# An antibody Fv against a cation diffusion facilitator

A helical histidine, lying between a tyrosine and a phenylalanine of the antibody, is the landmark of this site. The target is a cation diffusion facilitator family transporter from Rhodospirillales, possibly a single domain of it. All structures and outcomes here are computed, and none comes from an experiment.

Target sequence: MRSLGVLMDRELPDSERKRVREVVLSHPEARGLHDLRTRSTGTGEHIEFHLELDPDLTLARAHDITDDIEQHLRAAFPTAEFTIHQEPAGLEDERLDHRLRR

Starting Fv: VH: QVQLVQSGGGLVQPGGSLRVSCAASGFSLSYLAMDWVRQAPGKGFEWVGRSTGFTTAPTTEYAASVRGRFTISRHTSEDLLYLELNTVKTEDTAVYFCARLFFGDSDDRNSHAYIEIWGQGTMVTVSS VL: DIQMTQSPSSVSASVGDRVIITCRASQGIGSVLAWYQQKPGRAPRLLIYDASRLESGVPSRFSGRGSGTEFTLTINSLQPEDFATYYCQQSYSTTFTFGGGTKVEIK

The two are predicted to dock like this:
Amino acid sequence: MRSLGVLMDRELPDSERKRVREVVLSHPEARGLHDLRTRSTGTGEHIEFHLELDPDLTLARAHDITDDIEQHLRAAFPTAEFTIHQEPAGLEDERLDHRLRR
Amino acid sequence: QVQLVQSGGGLVQPGGSLRVSCAASGFSLSYLAMDWVRQAPGKGFEWVGRSTGFTTAPTTEYAASVRGRFTISRHTSEDLLYLELNTVKTEDTAVYFCARLFFGDSDDRNSHAYIEIWGQGTMVTVSS
Amino acid sequence: DIQMTQSPSSVSASVGDRVIITCRASQGIGSVLAWYQQKPGRAPRLLIYDASRLESGVPSRFSGRGSGTEFTLTINSLQPEDFATYYCQQSYSTTFTFGGGTKVEIK
Repeated sequence: MRSLGVLMDRELPDSERKRVREVVLSHPEARGLHDLRTRSTGTGEHIEFHLELDPDLTLARAHDITDDIEQHLRAAFPTAEFTIHQEPAGLEDERLDHRLRR
Repeated sequence: QVQLVQSGGGLVQPGGSLRVSCAASGFSLSYLAMDWVRQAPGKGFEWVGRSTGFTTAPTTEYAASVRGRFTISRHTSEDLLYLELNTVKTEDTAVYFCARLFFGDSDDRNSHAYIEIWGQGTMVTVSS
Repeated sequence: DIQMTQSPSSVSASVGDRVIITCRASQGIGSVLAWYQQKPGRAPRLLIYDASRLESGVPSRFSGRGSGTEFTLTINSLQPEDFATYYCQQSYSTTFTFGGGTKVEIK
């Protein structure tokens, strides 16, 4: 019997991990993503990462952005569970800073 | 397998309007940022704009040269991306490419976008 | 906008030659630079991203170097399929800008 443990606890394939990055980083206020950890489980996936956001955002705004990203992730990975850790980012996303200053 | 197939284009008079279409094949564009980029005959490339589909940010962004005249829209259930060129000028003559963004390998800390997949290009000619 | 200047505008070379293409940015862009190859009538192909990282499926004879304002693309043993036009592109700014291109021609 093949080990079900291998299938249930593996990292997702590189193509799927890349897809997570593409969904998240498509949001213009997503400044970065790191420490992406993924597991294939018997019933779906478990996806965890740190989301870098503008440190000057209000808590409410940061929450709204994260919820929007999570909705897209849930649509792209309908059987997955997500754990998203918000973190302050530097000023790498000039486009986001520009809109916020206006 | 994974590709962007374009249609539309052609000849249009200055001040006129035209639509270029882009169909995703082998993937869904509904959760991804998509770009338009153009190349004037014998010239390099110019970024035109981006569409994202998020509700907490502007769904589109445009280069200054086309802002107010061009519109990017989506038909996400059909995996279609559109570029509507309005009030066109002769300097808008170019091959227009739709593009899917790439953000590096799975463990890459780089968060900047690059263009990995391009459509085949659609010629738009603005002439009297 | 960040201006990208490529040199040379063209180069004549033979199969087996080493070709070096230079790209300069009008301001510092870190390593946020890509190189593309375009053949006539075709869409571009991504070769290098983040200044030096080879895209999947690109032959190892291509390499990129640089940071800040100066960048190079090197083709270490030119093959017949490498005769094309090459473009650099910065994505440090939200407005992507491209170099003017370098056409690599058969000698």

Numbering runs sequentially along each chain rather than following an antibody scheme. The starting interface is built by the heavy chain. CDR-H1 and CDR-H2 cover the landmark, target His72, along with Ser26, His27 and Asp68, while CDR-H3 follows the charged helix bearing Lys18, Arg21 and Glu22.

## CDR-H3 and the Arg21 helix

The first variant, heavy-chain S106Q, replaces a serine that rests against target Arg17. Predicted affinity is essentially unchanged. The Gln106 backbone hydrogen-bonds to target Arg21 while that of heavy-chain Asp105 lets go, apparently an even trade. The starting Fv remains the best design so far.

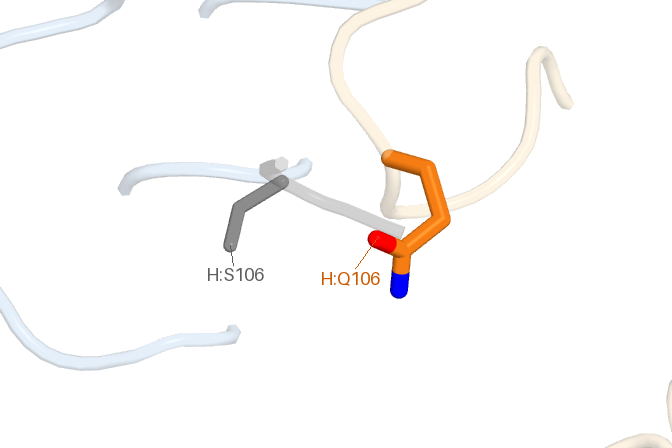
Heavy-chain S106Q, with no target residue near enough to draw; close-ups show the old side chain in gray, the new one in orange and target residues in blue. Only one of the repeated predictions is pictured each time, with dashes for its possible hydrogen bonds; the description keeps to bonds found in a majority of the models.

Heavy-chain F102Y adds a hydroxyl to a ring that lies on target Lys18. The variant is far inferior by the score. Tyr102 still meets Lys18, but heavy-chain Phe103 loses its backbone bond to target Arg21, and heavy-chain Arg109 leaves target His34. The hydroxyl may displace the loop, although the local contacts do not explain so large an effect.

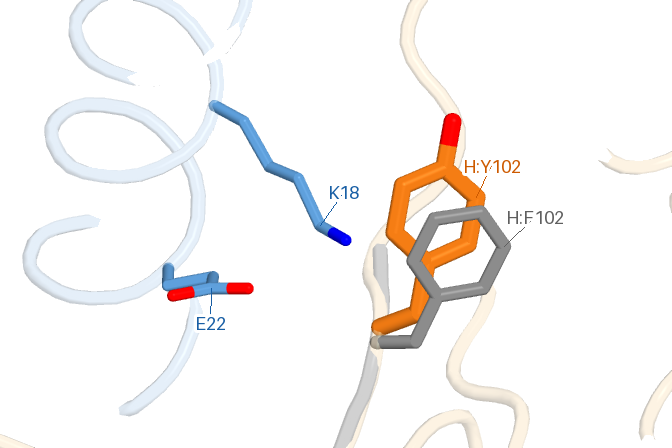
Heavy-chain F102Y beside target Lys18 and Glu22.

The next variant combines heavy-chain T56S, F103Y and D105E. Thr56 hydrogen-bonds to target His27, Arg61 and Asp68 and touches Asp64 and Ile65. Phe103 lies on target Glu22 and Leu25, and both it and Asp105 bond to Arg21 through the backbone. Together the mutations are predicted to diminish binding. Ser56 loses Asp64, Tyr103 bonds to the Leu25 backbone, and Glu105 forms a salt bridge with Arg17. Both backbone bonds to Arg21 disappear, a possible cause, but no single mutation can be blamed.

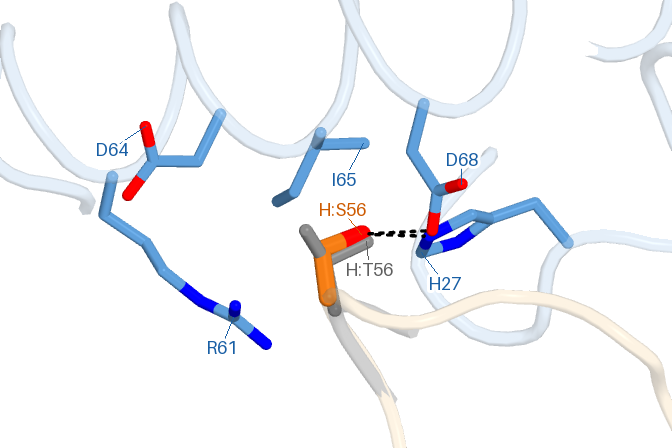
Heavy-chain T56S among target His27, Arg61, Asp64, Ile65 and Asp68.

## The Asp68–His72 helix and its surroundings

Heavy-chain A57E puts an acid in place of a small side chain touching target Pro28. This is computed to be unfavorable. Glu57 gives up Pro28 and bonds to target Arg61 through its backbone, while heavy-chain Thr56 loses its own bond to Arg61 and its contact with Ile65. The larger residue seems to unseat its neighbor, a cost not offset by a new Arg21 bond from heavy-chain Ser106.

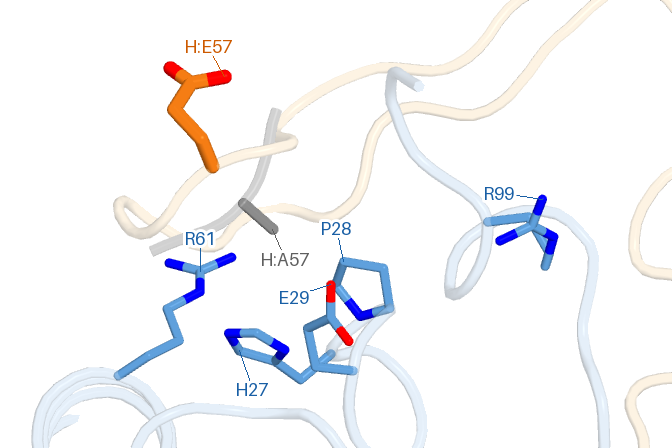
Heavy-chain A57E near target His27, Pro28, Glu29 and Arg61.

Heavy-chain Thr55 hydrogen-bonds to target Asp68 through both backbone and side chain. With T55K, predicted affinity is higher, and this variant becomes the best design so far. Lys55 keeps the backbone bond and reaches target Gln71 with its side chain. Its length probably helps, and a positive charge may suit a helix carrying Asp64 and Asp68, though no salt bridge is seen.

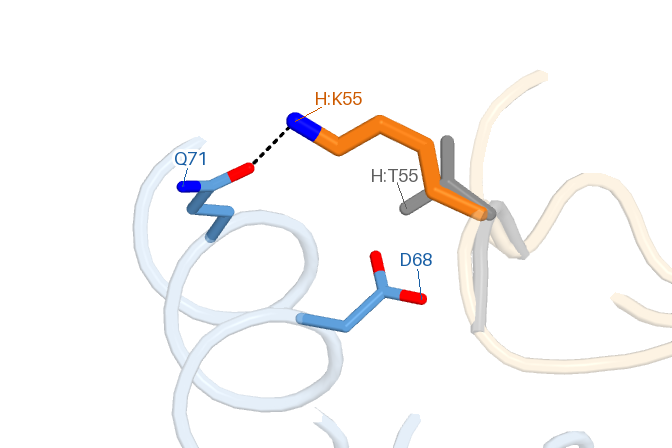
Heavy-chain T55K with target Asp68 and Gln71.

Heavy-chain S111Y enlarges a CDR-H3 residue that only grazes target Arg21, Leu25 and the strand from Arg31 to Leu33. It is inferior by the score. The ring merely brushes Leu25 and Arg31. Heavy-chain Phe103 gains contact with target Ser26, but heavy-chain Asp105 loses its bond to Arg21, suggesting that the bulk shifts the loop without finding a pocket.

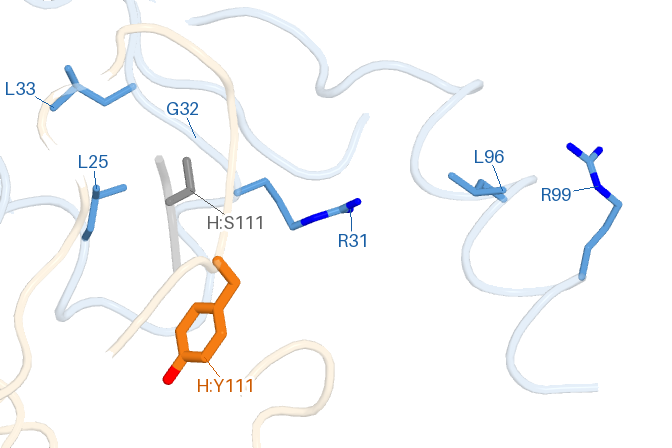
Heavy-chain S111Y near target Leu25, Arg31, Gly32 and Leu33.

Heavy-chain Y31H and F103Y are then made together. Tyr31 sits against target Val23, His72 and Ala76, while Phe103 covers Glu22 and Leu25 and bonds to Arg21 through its backbone. The pair is predicted to boost binding and is carried forward alongside T55K. His31 preserves the packing and adds a hydrogen bond to His72, and Tyr103 keeps the phenylalanine's contacts. The new bond is a plausible source of the gain, but neither mutation is tested alone.

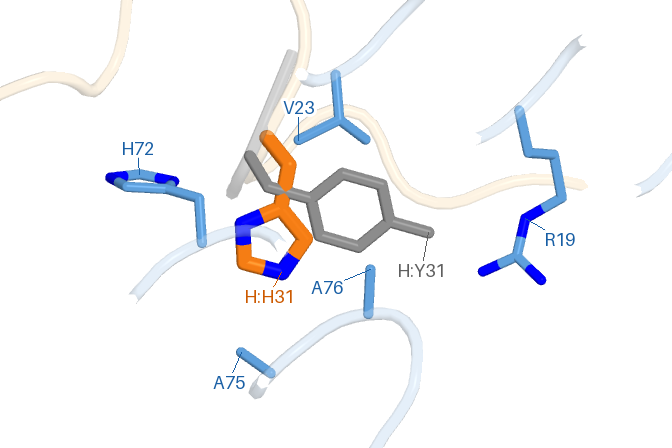
Heavy-chain Y31H with target Val23, His72, Ala75 and Ala76.

Heavy-chain F54V shrinks a residue nestled among target Ser26, His27, Asp68, Ile69 and His72. Predicted affinity is much lower, and the Fv can no longer be placed reliably. A short, branched valine presumably cannot span the space between the His27 loop and the His72 helix as the ring does.

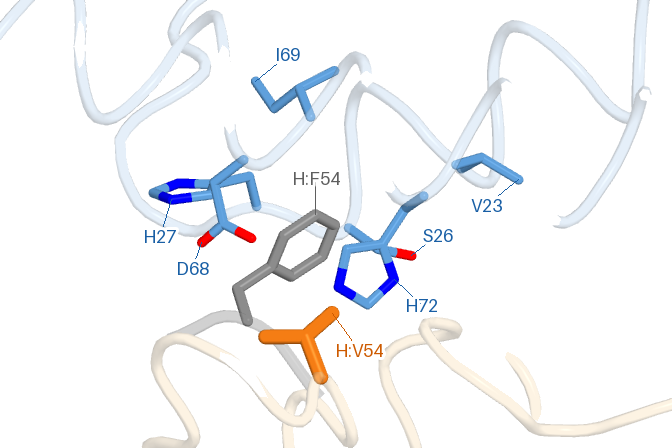
Heavy-chain F54V, laid onto the earlier pose, among target Ser26, His27, Asp68, Ile69 and His72.

## The tip of CDR-H3

Heavy-chain G104D and D107Y alter a glycine that skims target Arg21 and an aspartate with no consistent partner. The combination is computed to be strongly unfavorable. New contacts do form: the Asp104 backbone bonds to Arg21, Tyr107 packs against and bonds to target Arg102, and heavy-chain Arg109 bonds to target His34. However, heavy-chain Tyr103 and Asp105 lose their backbone bonds to Arg21. The rearranged loop may fit less well, though the contacts leave the size of the drop unexplained.

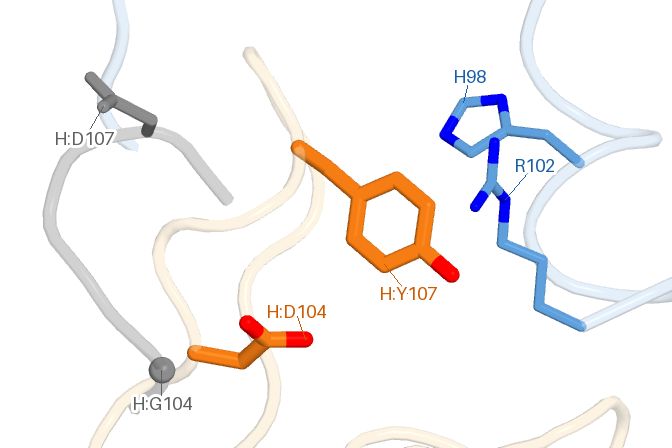
Heavy-chain D107Y and G104D, with the old binder laid onto the new pose, and target His98 and Arg102.

In heavy-chain N110R, arginine replaces an asparagine whose backbone bonds to target Arg21. The variant is level with the best design so far by the score and is not kept. Arg110 hardly reaches Arg21, and target Lys18 loses contact with heavy-chain Phe102 and Glu116. These interactions appear individually dispensable, or are compensated in ways the contacts do not show.

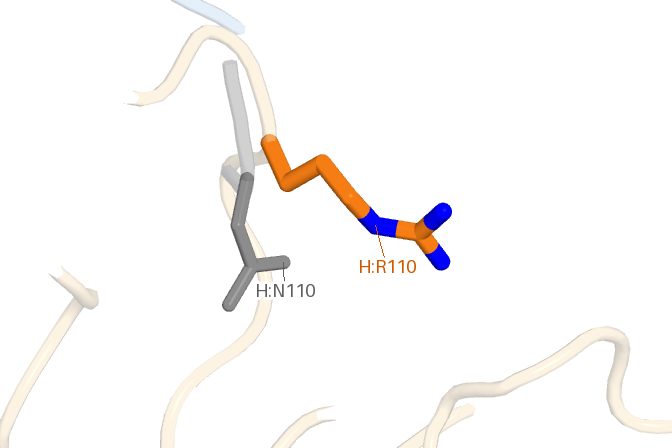
Heavy-chain N110R, with no target residue near enough to draw.

## Around Ser26 and His27

Heavy-chain A33H is paired with T56Q. Ala33 presses against target Ser26 and bonds to it through the backbone, while Thr56 links target His27, Arg61 and Asp68. The variant is predicted to diminish binding sharply and yields no dependable complex. Either larger side chain could crowd the interface, and this variant cannot distinguish them.

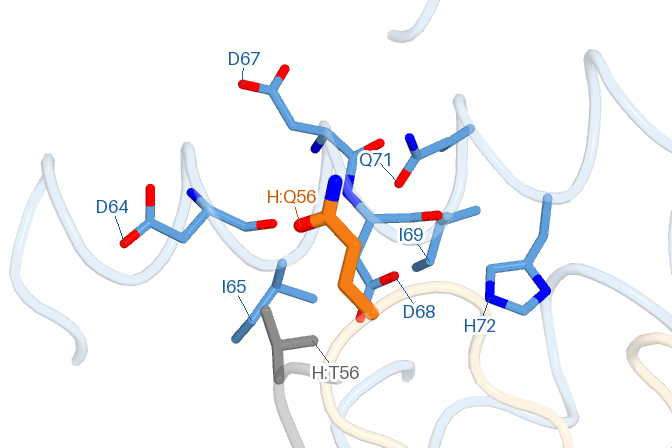
Heavy-chain T56Q, laid onto the earlier pose, near target Asp64, Ile65, Asp68 and Ile69.

Heavy-chain A33H alone isolates the change at target Ser26. It is far inferior by the score, again without a reliable pose. Histidine here is thus enough to account for the preceding result, probably because a ring cannot fit where the backbone approaches the target so closely. The effect of T56Q remains unknown.

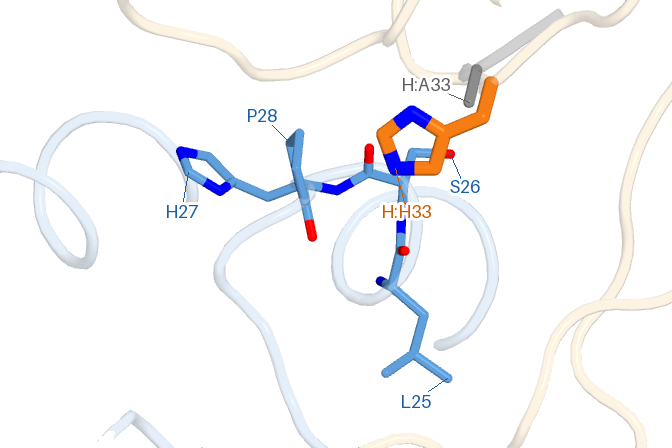
Heavy-chain A33H, laid onto the earlier pose, beside target Leu25, Ser26, His27 and Pro28.

Heavy-chain T56S, now on its own, removes a methyl from the residue that touches target Asp64, Ile65 and Asp68. Predicted affinity is about the same, and threonine stays. Ser56 loses Ile65 but retains every hydrogen bond, so the hydroxyl seems to matter more than the methyl. This also points toward F103Y, D105E or their combination in the earlier triple variant, although the background has since changed.

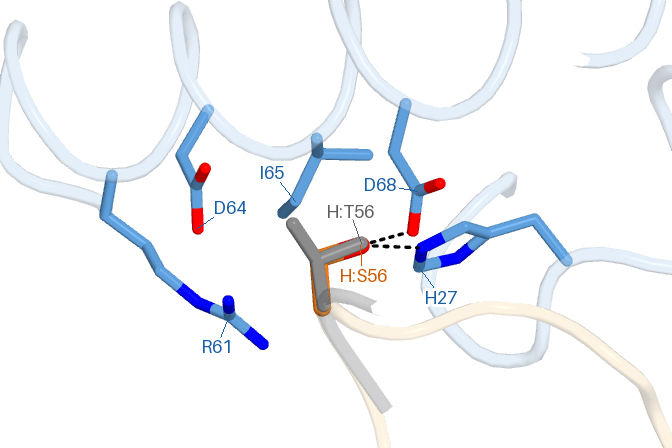
Heavy-chain T56S with target His27, Arg61, Asp64, Ile65 and Asp68.

Heavy-chain A33Y, L101Y and S111D change the alanine on target Ser26 and two residues with only glancing contacts, Leu101 near Glu22 and Ser111 near Leu25 and Arg31. Predicted affinity falls steeply, and no trustworthy pose emerges. Another ring at position 33 fits the crowding inferred for histidine, but the other mutations may contribute.

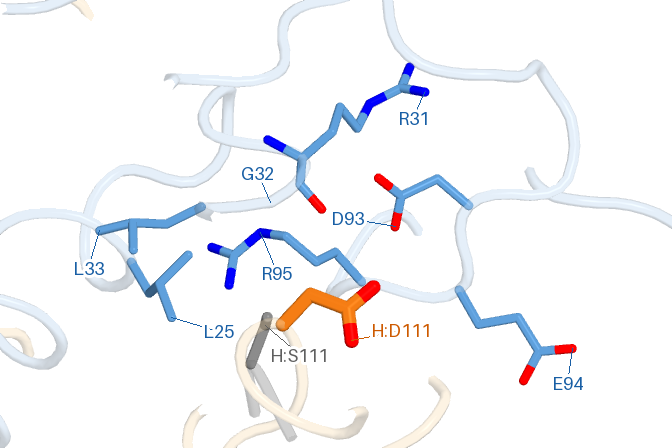
Heavy-chain S111D near target Leu25, Arg31, Gly32 and Leu33.

## CDR-H2 and CDR-H3 across the site

Heavy-chain F54Y, D105E and S111E involve the ring between target His27 and His72, an aspartate whose backbone bonds to Arg21, and the lightly engaged serine. The set is computed to be unfavorable. Tyr54 keeps its packing and bonds to the target Val23 backbone. Glu111 forms a salt bridge with Arg21 and a backbone bond with Arg31. However, Glu105 has no stable partner, and heavy-chain Gly53 loses its backbone bond to His72. These losses may outweigh the additions, with each mutation's share unresolved.

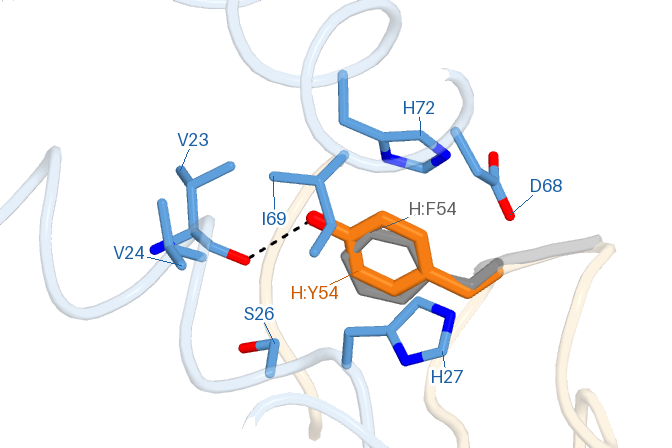
Heavy-chain F54Y among target Val23, Ser26, His27, Asp68, Ile69 and His72.

Heavy-chain G53P, G104P and S106T replace a glycine whose backbone bonds to target His72, a glycine grazing Arg21, and a serine touching Arg17. The variant is superior by the score and becomes the best design so far. Pro53 keeps the bond and also packs against His72, the Pro104 backbone bonds to Arg21, and Thr106 makes no lasting contact. Heavy-chain Asp105 now forms a salt bridge with Arg21, while it and Asn110 give up their backbone bonds there. Proline may hold each loop in a suitable shape, but the gain belongs to the set.

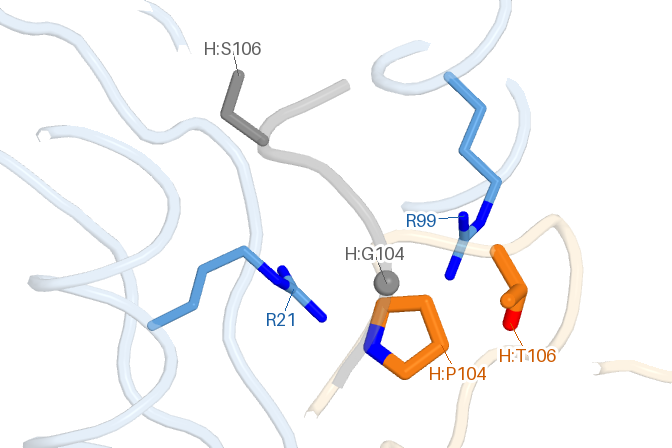
Heavy-chain S106T and G104P, with the old binder laid onto the new pose, and target Arg21 and Arg99.

Heavy-chain D108G strips the side chain from a residue whose backbone bonds to target Arg99. The mutation is computed to be neutral and is not adopted. Gly108 drifts into faint contact with target Leu33, His34 and Glu52, and heavy-chain Tyr103 gains a bond to the Leu25 backbone. This stretch of loop seems adaptable.

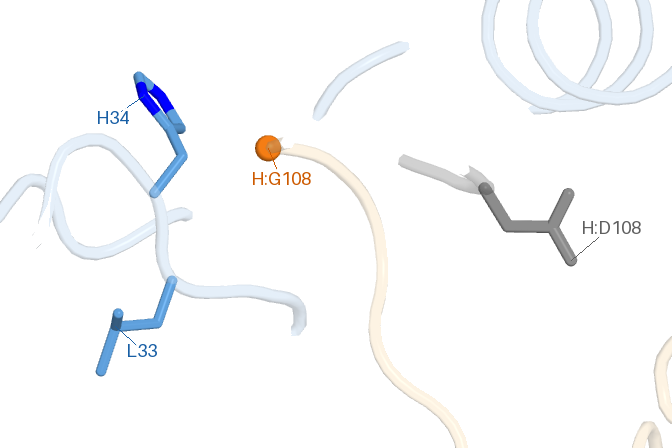
Heavy-chain D108G, with the old binder laid onto the new pose, near target Leu33 and His34.

Heavy-chain H31Q and T56F alter the histidine that bonds to target His72 and touches Val23, Ala75 and Ala76, and the threonine that bonds to His27 and Asp68. Predicted affinity is far lower. Gln31 keeps the His72 bond but leaves both alanines. Phe56 retains its backbone bonds but loses the side-chain bonds and Ile65, and heavy-chain Lys55 stops packing on Asp68. Removing the hydroxyl from this polar niche is a likely cost, although H31Q may share responsibility.

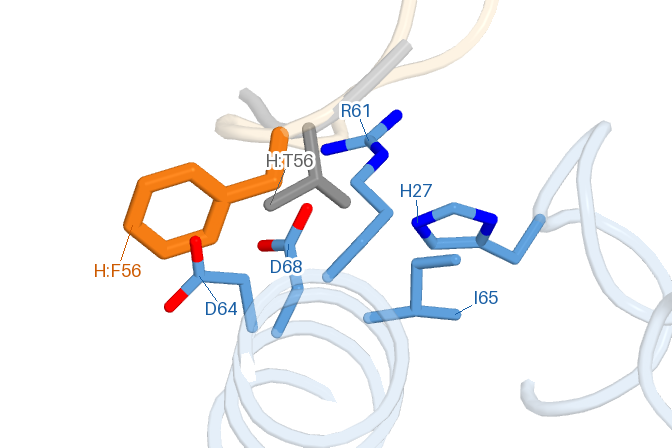
Heavy-chain T56F among target His27, Arg61, Asp64, Ile65 and Asp68.

## The resulting interface

The best design overall carries heavy-chain Y31H, G53P, T55K, F103Y, G104P and S106T. It is far superior to the start by the score, and its interface is predicted with confidence. The light chain is unchanged and contributes little, with light-chain Arg53 lying near the like-charged target Arg102.

Final Fv: VH: QVQLVQSGGGLVQPGGSLRVSCAASGFSLSHLAMDWVRQAPGKGFEWVGRSTPFKTAPTTEYAASVRGRFTISRHTSEDLLYLELNTVKTEDTAVYFCARLFYPDTDDRNSHAYIEIWGQGTMVTVSS VL: DIQMTQSPSSVSASVGDRVIITCRASQGIGSVLAWYQQKPGRAPRLLIYDASRLESGVPSRFSGRGSGTEFTLTINSLQPEDFATYYCQQSYSTTFTFGGGTKVEIK

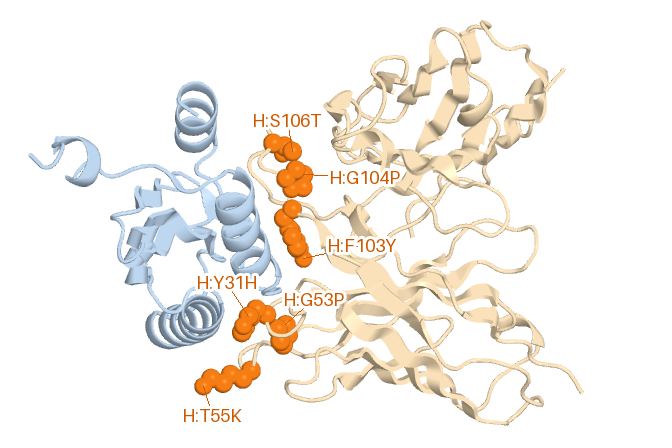
The final complex, with the target in pale blue, the binder in pale orange and side chains that differ from the start as orange spheres.

The predictions favor a close fit around target Ser26, His27, Asp68 and His72. On the heavy chain, this means an aromatic ring at position 54, preferably phenylalanine, a small residue at 33, and threonine or serine at 56 to bond with His27 and Asp68. Lysine at 55 is the only gain shown by a lone mutation. His31 and Pro53, both against target His72, are favored as parts of combinations.

Along the charged helix, the predictions favor heavy-chain Phe102 on target Lys18, an aromatic residue at 103 over Glu22 and Leu25, and a loop that engages Arg21, here through the backbones of Tyr103 and Pro104 and the acid of Asp105. Heavy-chain positions 106, 108 and 110 tolerate the substitutions tried. The changes to avoid are rings at 33, valine at 54, glutamate at 57, and tyrosine at 102 or 111. Extra peripheral contacts are not, by themselves, a good guide to higher predicted affinity.